# Mutating a nanobody against a Bacteroidota glyoxalase-family protein

The target was a glyoxalase/fosfomycin resistance/dioxygenase domain-containing protein from Bacteroidota.

Target sequence: MTNDKLNIGPVSLKPFVPALDFELSKKFYQDIGFQLEWSDGNLAHLQTGTCGFLLQNYFVEDFANNMVLHLTVNRCEDLYKILKATISKYSFPVYLEEITMKEWGVRDFVFKDPSGVMWRVAEIKKENTI

Starting nanobody, numbered sequentially rather than by an antibody scheme: QVQLQESGGGLVMTGGSLRLSCAVSGRTFSNTFLAWFRQAPGKEREFVSGMLWSGIIAYSADSVKDRFTISRDKTKNTVYLQMNSLKPEDTAVYYCAAGEVRRRNEIYNPDKYGYWGQGTQVTVSS

All structures and binding outcomes here were computed, and none was measured experimentally.

## 1. Leucine 52 to asparagine and arginine 102 to histidine

This pair was predicted to destabilize the starting complex severely. The binder's Leu52, in CDR2, had rested against target Leu20 and Phe59. Its Arg102, in CDR3, had lain against target Tyr58 and made a backbone-to-backbone hydrogen bond with Phe59. The mutant could not be placed reliably on the target. Polar asparagine probably suited the hydrophobic patch poorly, but neither mutation was tested alone.

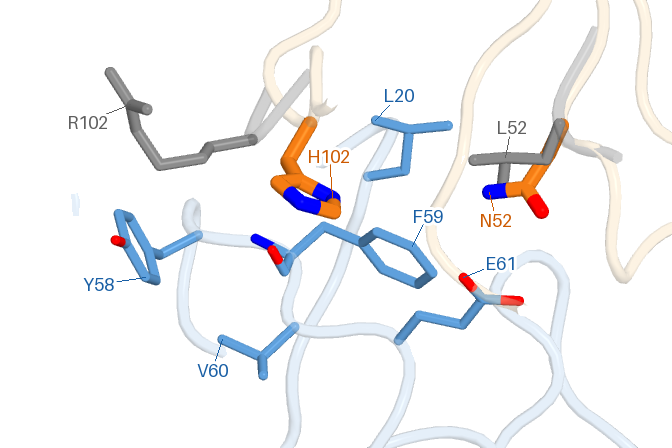
Leucine 52 to asparagine and arginine 102 to histidine, overlaid on the earlier pose near target Leu20 and Tyr58 through Glu61, with old side chains gray, new ones orange and target residues blue. Dashes in these pictures mark polar contacts in a single prediction; the text counts only contacts that most of the models share.

## 2. Glycine 99 to phenylalanine

Phenylalanine at this CDR3 position was predicted to be tolerated, without benefit. Neither residue touched the target consistently. The binder's Val101 and Arg103 gained packing against target Leu20 and Asn57, respectively, while its Ile57 lost target Phe92 and Pro114. These shifts may have cancelled out, and the starting design was retained.

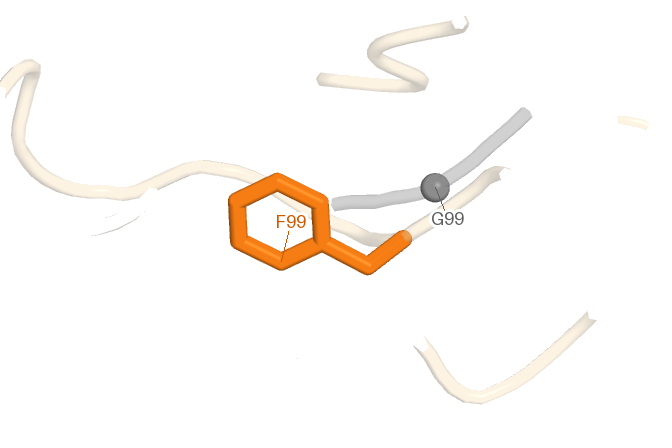
Glycine 99 to phenylalanine, with no target residue close enough to draw.

## 3. Serine 54 to arginine and arginine 102 to tryptophan

Predicted binding was far weaker with these mutations than in the starting design, and no credible pose emerged. Ser54 in CDR2 had hydrogen-bonded to target Glu61. Arginine could complement that charge, but may have been too long for a site occupied by serine. Tryptophan might also have crowded target Tyr58, so the cause remained unresolved.

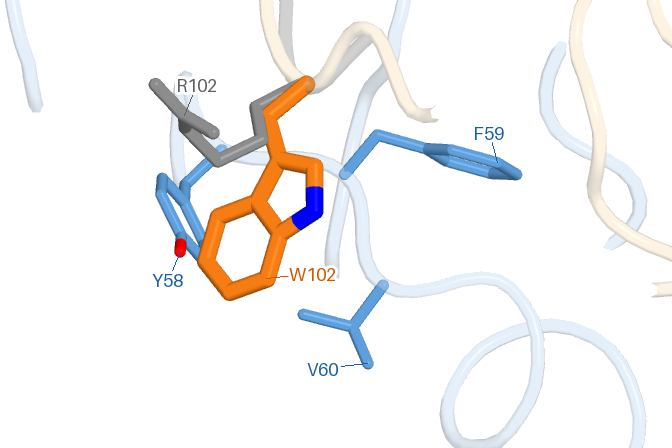
Arginine 102 to tryptophan, overlaid on the earlier pose beside target Tyr58, Phe59 and Val60.

## 4. Phenylalanine 29 to tyrosine

Adding a hydroxyl to this CDR1 ring left predicted binding essentially unchanged. Neither side chain made a lasting contact with the target, so the hydroxyl presumably had no partner there. The mutation was not kept.

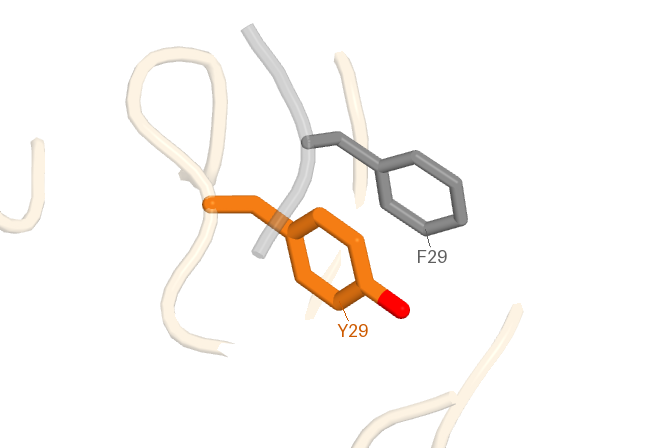
Phenylalanine 29 to tyrosine, with no target residue within drawing range.

## 5. Arginine 103 to leucine

This single CDR3 mutation was predicted to diminish binding sharply. The binder's Arg103 had hydrogen-bonded to the backbone of target Asn57, which a leucine side chain cannot do. The mutant had no dependable pose, suggesting that this bond, the positive charge or both helped position the loop.

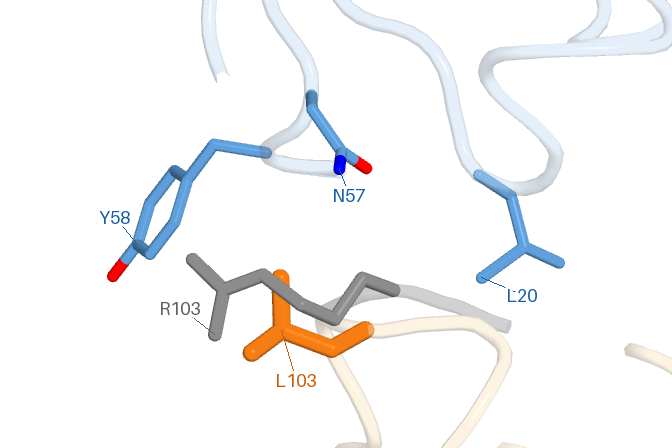
Arginine 103 to leucine, overlaid on the earlier pose near target Leu20, Asn57 and Tyr58.

## 6. Isoleucine 57 to threonine and arginine 104 to asparagine

Together, these mutations were predicted to be highly damaging, leaving the binder's placement uncertain. Ile57 in CDR2 had nestled against target Phe92 and Pro114. Arg104 in CDR3 had formed a salt bridge with target Asp21 and a backbone hydrogen bond with Leu20. Threonine offers less hydrophobic surface and asparagine has no charge, so either could have contributed.

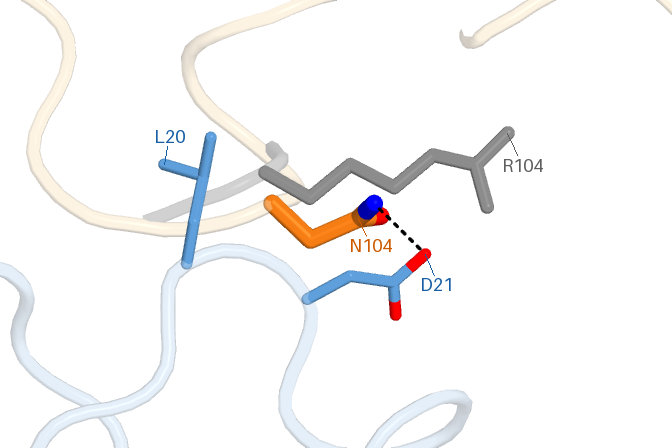
Arginine 104 to asparagine, beside target Leu20 and Asp21.

## 7. Leucine 52 to valine

With valine here, predicted binding stayed about level with the starting design. The shorter side chain kept target Phe59 but exchanged Leu20 for Glu61. Meanwhile, the binder's Tyr59 came against target Leu20, and its Ser54 gained a hydrogen bond to target Asn65. A smaller hydrophobic residue seemed acceptable, perhaps because neighbors compensated, but Leu52 stayed.

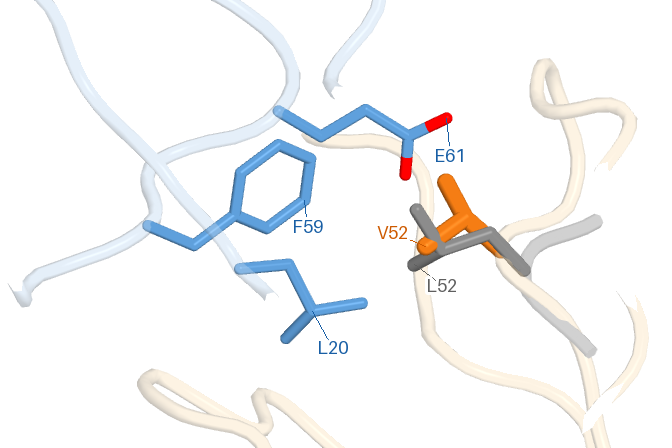
Leucine 52 to valine, among target Leu20, Phe59 and Glu61.

## 8. Isoleucine 57 to tyrosine and arginine 102 to proline

This mutant had much weaker predicted binding and no convincing pose. Proline lacks an amide hydrogen and restricts the backbone, so it may have disrupted the pairing with target Phe59. Tyrosine could also have been too bulky where the binder's Ile57 had met target Phe92 and Pro114.

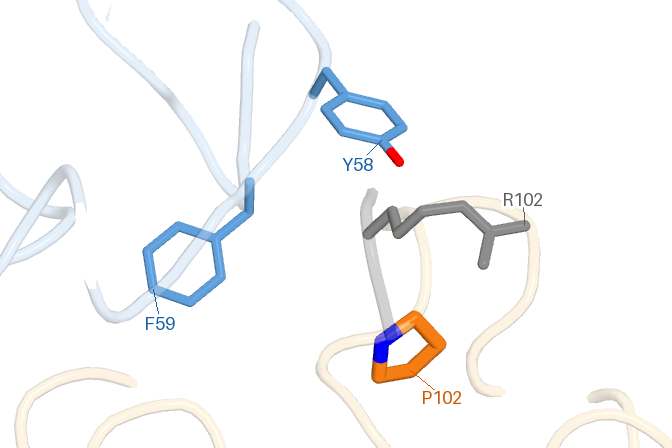
Arginine 102 to proline, overlaid on the earlier pose next to target Tyr58 and Phe59.

## 9. Arginine 102 to tyrosine

Tyrosine was predicted to boost binding, making this the best design so far. It preserved the contact with target Tyr58 and the backbone bond to Phe59, and also reached Val60. The binder's Arg103 gained packing against target Tyr58, while its Asn31 lost packing against target Phe59. The flat ring probably covered this aromatic and aliphatic surface better than arginine. That did not establish a general preference for rings, since histidine and tryptophan had appeared only in damaging pairs.

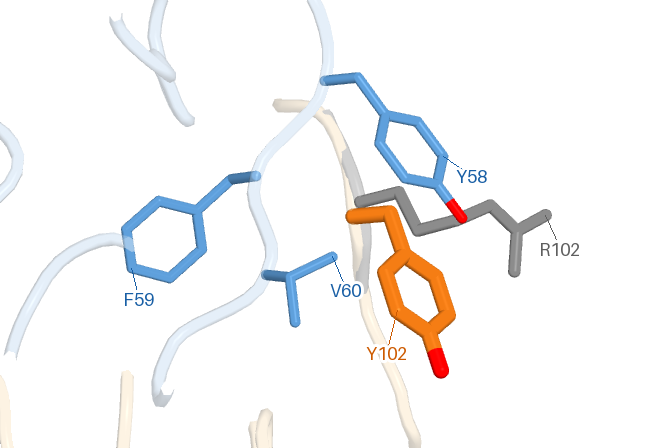
Arginine 102 to tyrosine, alongside target Tyr58, Phe59 and Val60.

## 10. Arginine 104 to lysine

Made in the Tyr102 design, this swap was predicted to destabilize the complex greatly, and it was dropped. No reliable pose remained. Lysine keeps the charge that paired with target Asp21, but it is shorter and offers fewer hydrogen bonds. That may have mattered in this particular sequence, although the contacts did not explain so large a loss.

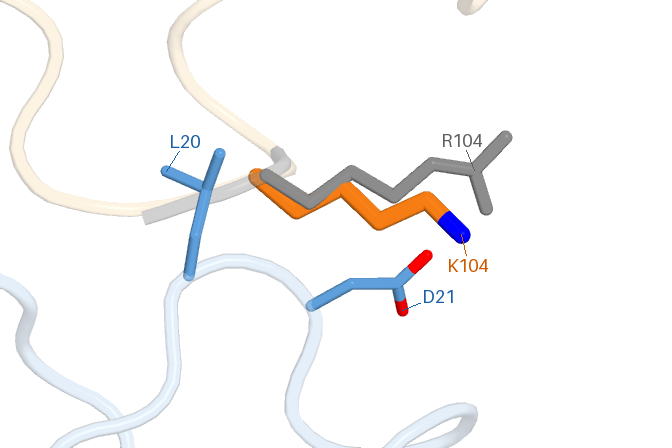
Arginine 104 to lysine, overlaid on the earlier pose by target Leu20 and Asp21.

## 11. Glutamate 100 to lysine

Reversing this CDR3 charge was predicted to be advantageous, and Lys100 joined Tyr102 in the best design so far. Neither glutamate nor lysine held a steady contact with the target, so direct interactions did not explain the gain. Longer-range electrostatics might have, given the target's acidic Asp21, Glu61 and Asp62.

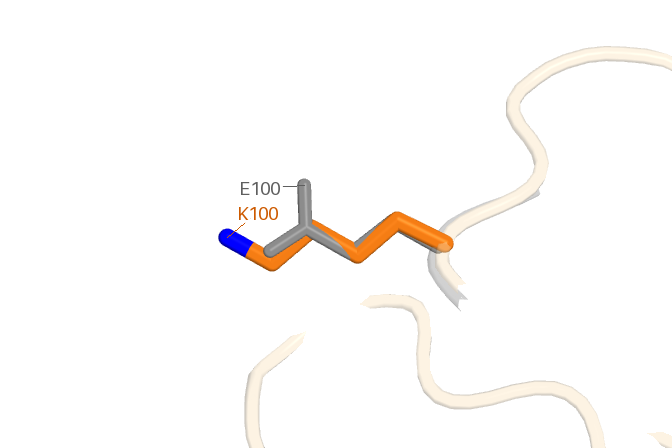
Glutamate 100 to lysine, with no target residue near enough to show.

## 12. Asparagine 31 to serine

Predicted binding was weaker with serine than in the best design so far. Asn31 in CDR1 had hydrogen-bonded to the backbones of target Phe59 and Glu61 and leaned against Val60 and Glu61. Serine kept only the hydrogen bonds with Glu61, and the binder's Ile57 lost target Pro114. Serine was probably too short to bridge both backbone sites, and Asn31 was retained.

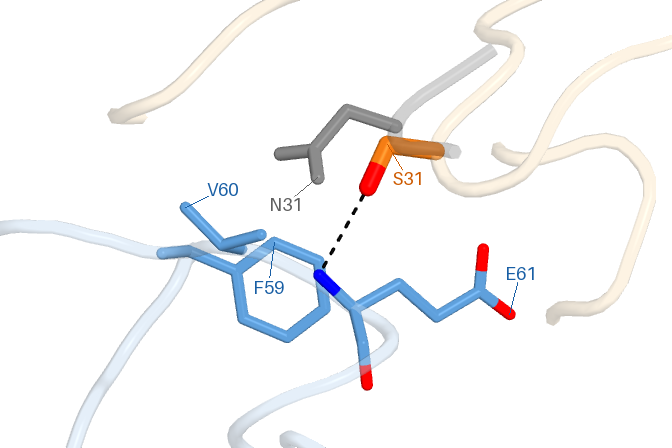
Asparagine 31 to serine, facing target Phe59, Val60 and Glu61.

## 13. Tyrosine 102 to proline

Proline alone was predicted to diminish binding drastically. Tyr102 had touched target Tyr58 and paired with the backbone of Phe59, whereas the mutant could not be positioned with confidence. Unlike mutant 8, this isolated the proline, though it could not separate the loss of the aromatic ring from the altered backbone.

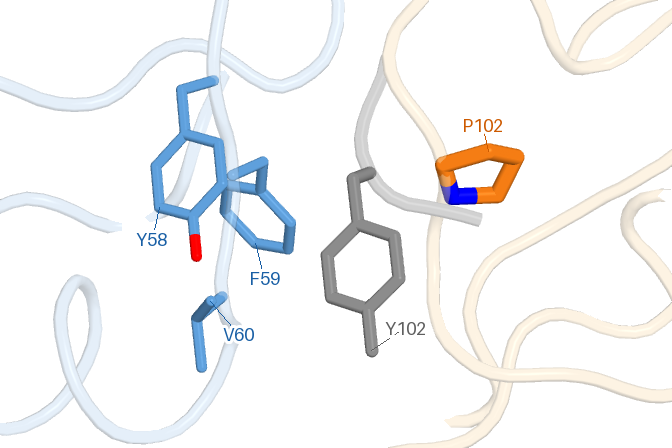
Tyrosine 102 to proline, near target Tyr58, Phe59 and Val60.

## 14. Alanine 58 to proline and arginine 104 to lysine

This combination was predicted to stabilize the complex, and both mutations entered the best design so far. Lys104 reproduced arginine's packing and salt bridge with target Asp21, along with the backbone bond to Leu20. Pro58 in CDR2, like alanine, made no persistent target contact, but its neighbor Tyr59 gained a hydrogen bond to target Asp21.

The same lysine had been very damaging in mutant 10, before Lys100 and Pro58 were present. Proline may have stiffened CDR2 and oriented Tyr59, but it was never tested alone, so the gain belonged to the pair.

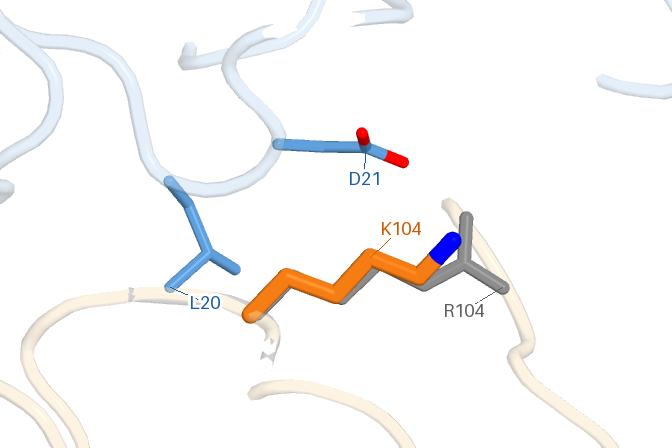
Arginine 104 to lysine, shown with target Leu20 and Asp21.

## 15. Asparagine 31 to serine and lysine 104 to arginine

Predicted binding fell far below that of mutant 14, and neither mutation was kept. Ser31 held just a hydrogen bond to the backbone of target Glu61, losing Phe59 and Val60, and the binder's Arg103 came away from target Tyr58. Arg104 made the same contacts as lysine. Mutant 12 made serine the likelier cause, though a contribution from arginine could not be excluded.

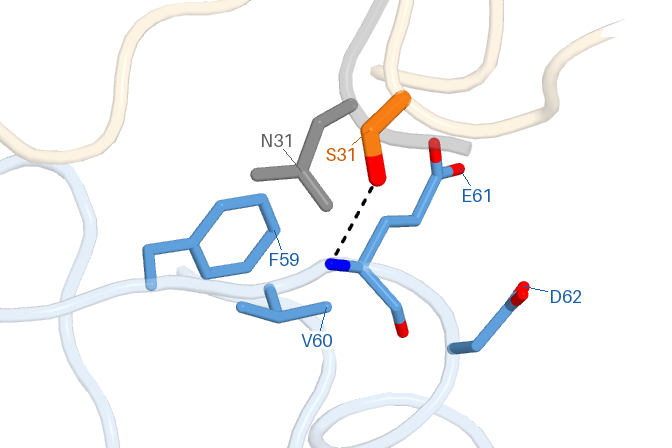
Asparagine 31 to serine, beside target Phe59, Val60, Glu61 and Asp62.

## The final design and what the predictions favored

Mutant 14 was the best overall, carrying Pro58, Lys100, Tyr102 and Lys104. Its predicted binding was far stronger than the starting design's, although confidence in the modelled interface was only moderate.

Final sequence: QVQLQESGGGLVMTGGSLRLSCAVSGRTFSNTFLAWFRQAPGKEREFVSGMLWSGIIPYSADSVKDRFTISRDKTKNTVYLQMNSLKPEDTAVYYCAAGKVYRKNEIYNPDKYGYWGQGTQVTVSS

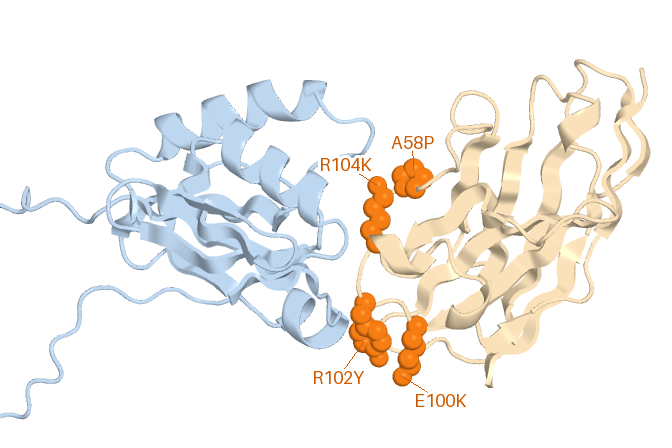
The final complex, with the target pale blue, the binder pale orange and side chains that differ from the start as orange spheres.

The predictions favored a binder that hydrogen-bonded to the target's backbone between Asn57 and Glu61. That meant asparagine at binder position 31, arginine at 103, and tyrosine at 102, whose ring also covered target Tyr58 and Val60. Hydrophobic CDR2 residues supplied further packing: leucine or valine at 52 against target Phe59, Ile56 against target Pro93, and Ile57 against target Phe92 and Pro114.

The target's acidic residues were met by donors and positive charge, with binder Ser54 at target Glu61, and binder Tyr59 and a basic residue 104 at target Asp21. Lysine was also favored over glutamate at 100, despite making no steady contact.

The predictions disfavored proline at 102, leucine at 103 and serine at 31. Polar or bulky replacements at 52, 54 and 57 were suspect only from double mutants. Arginine and lysine at 104 were not freely interchangeable, as lysine was favored only alongside Pro58 and Lys100.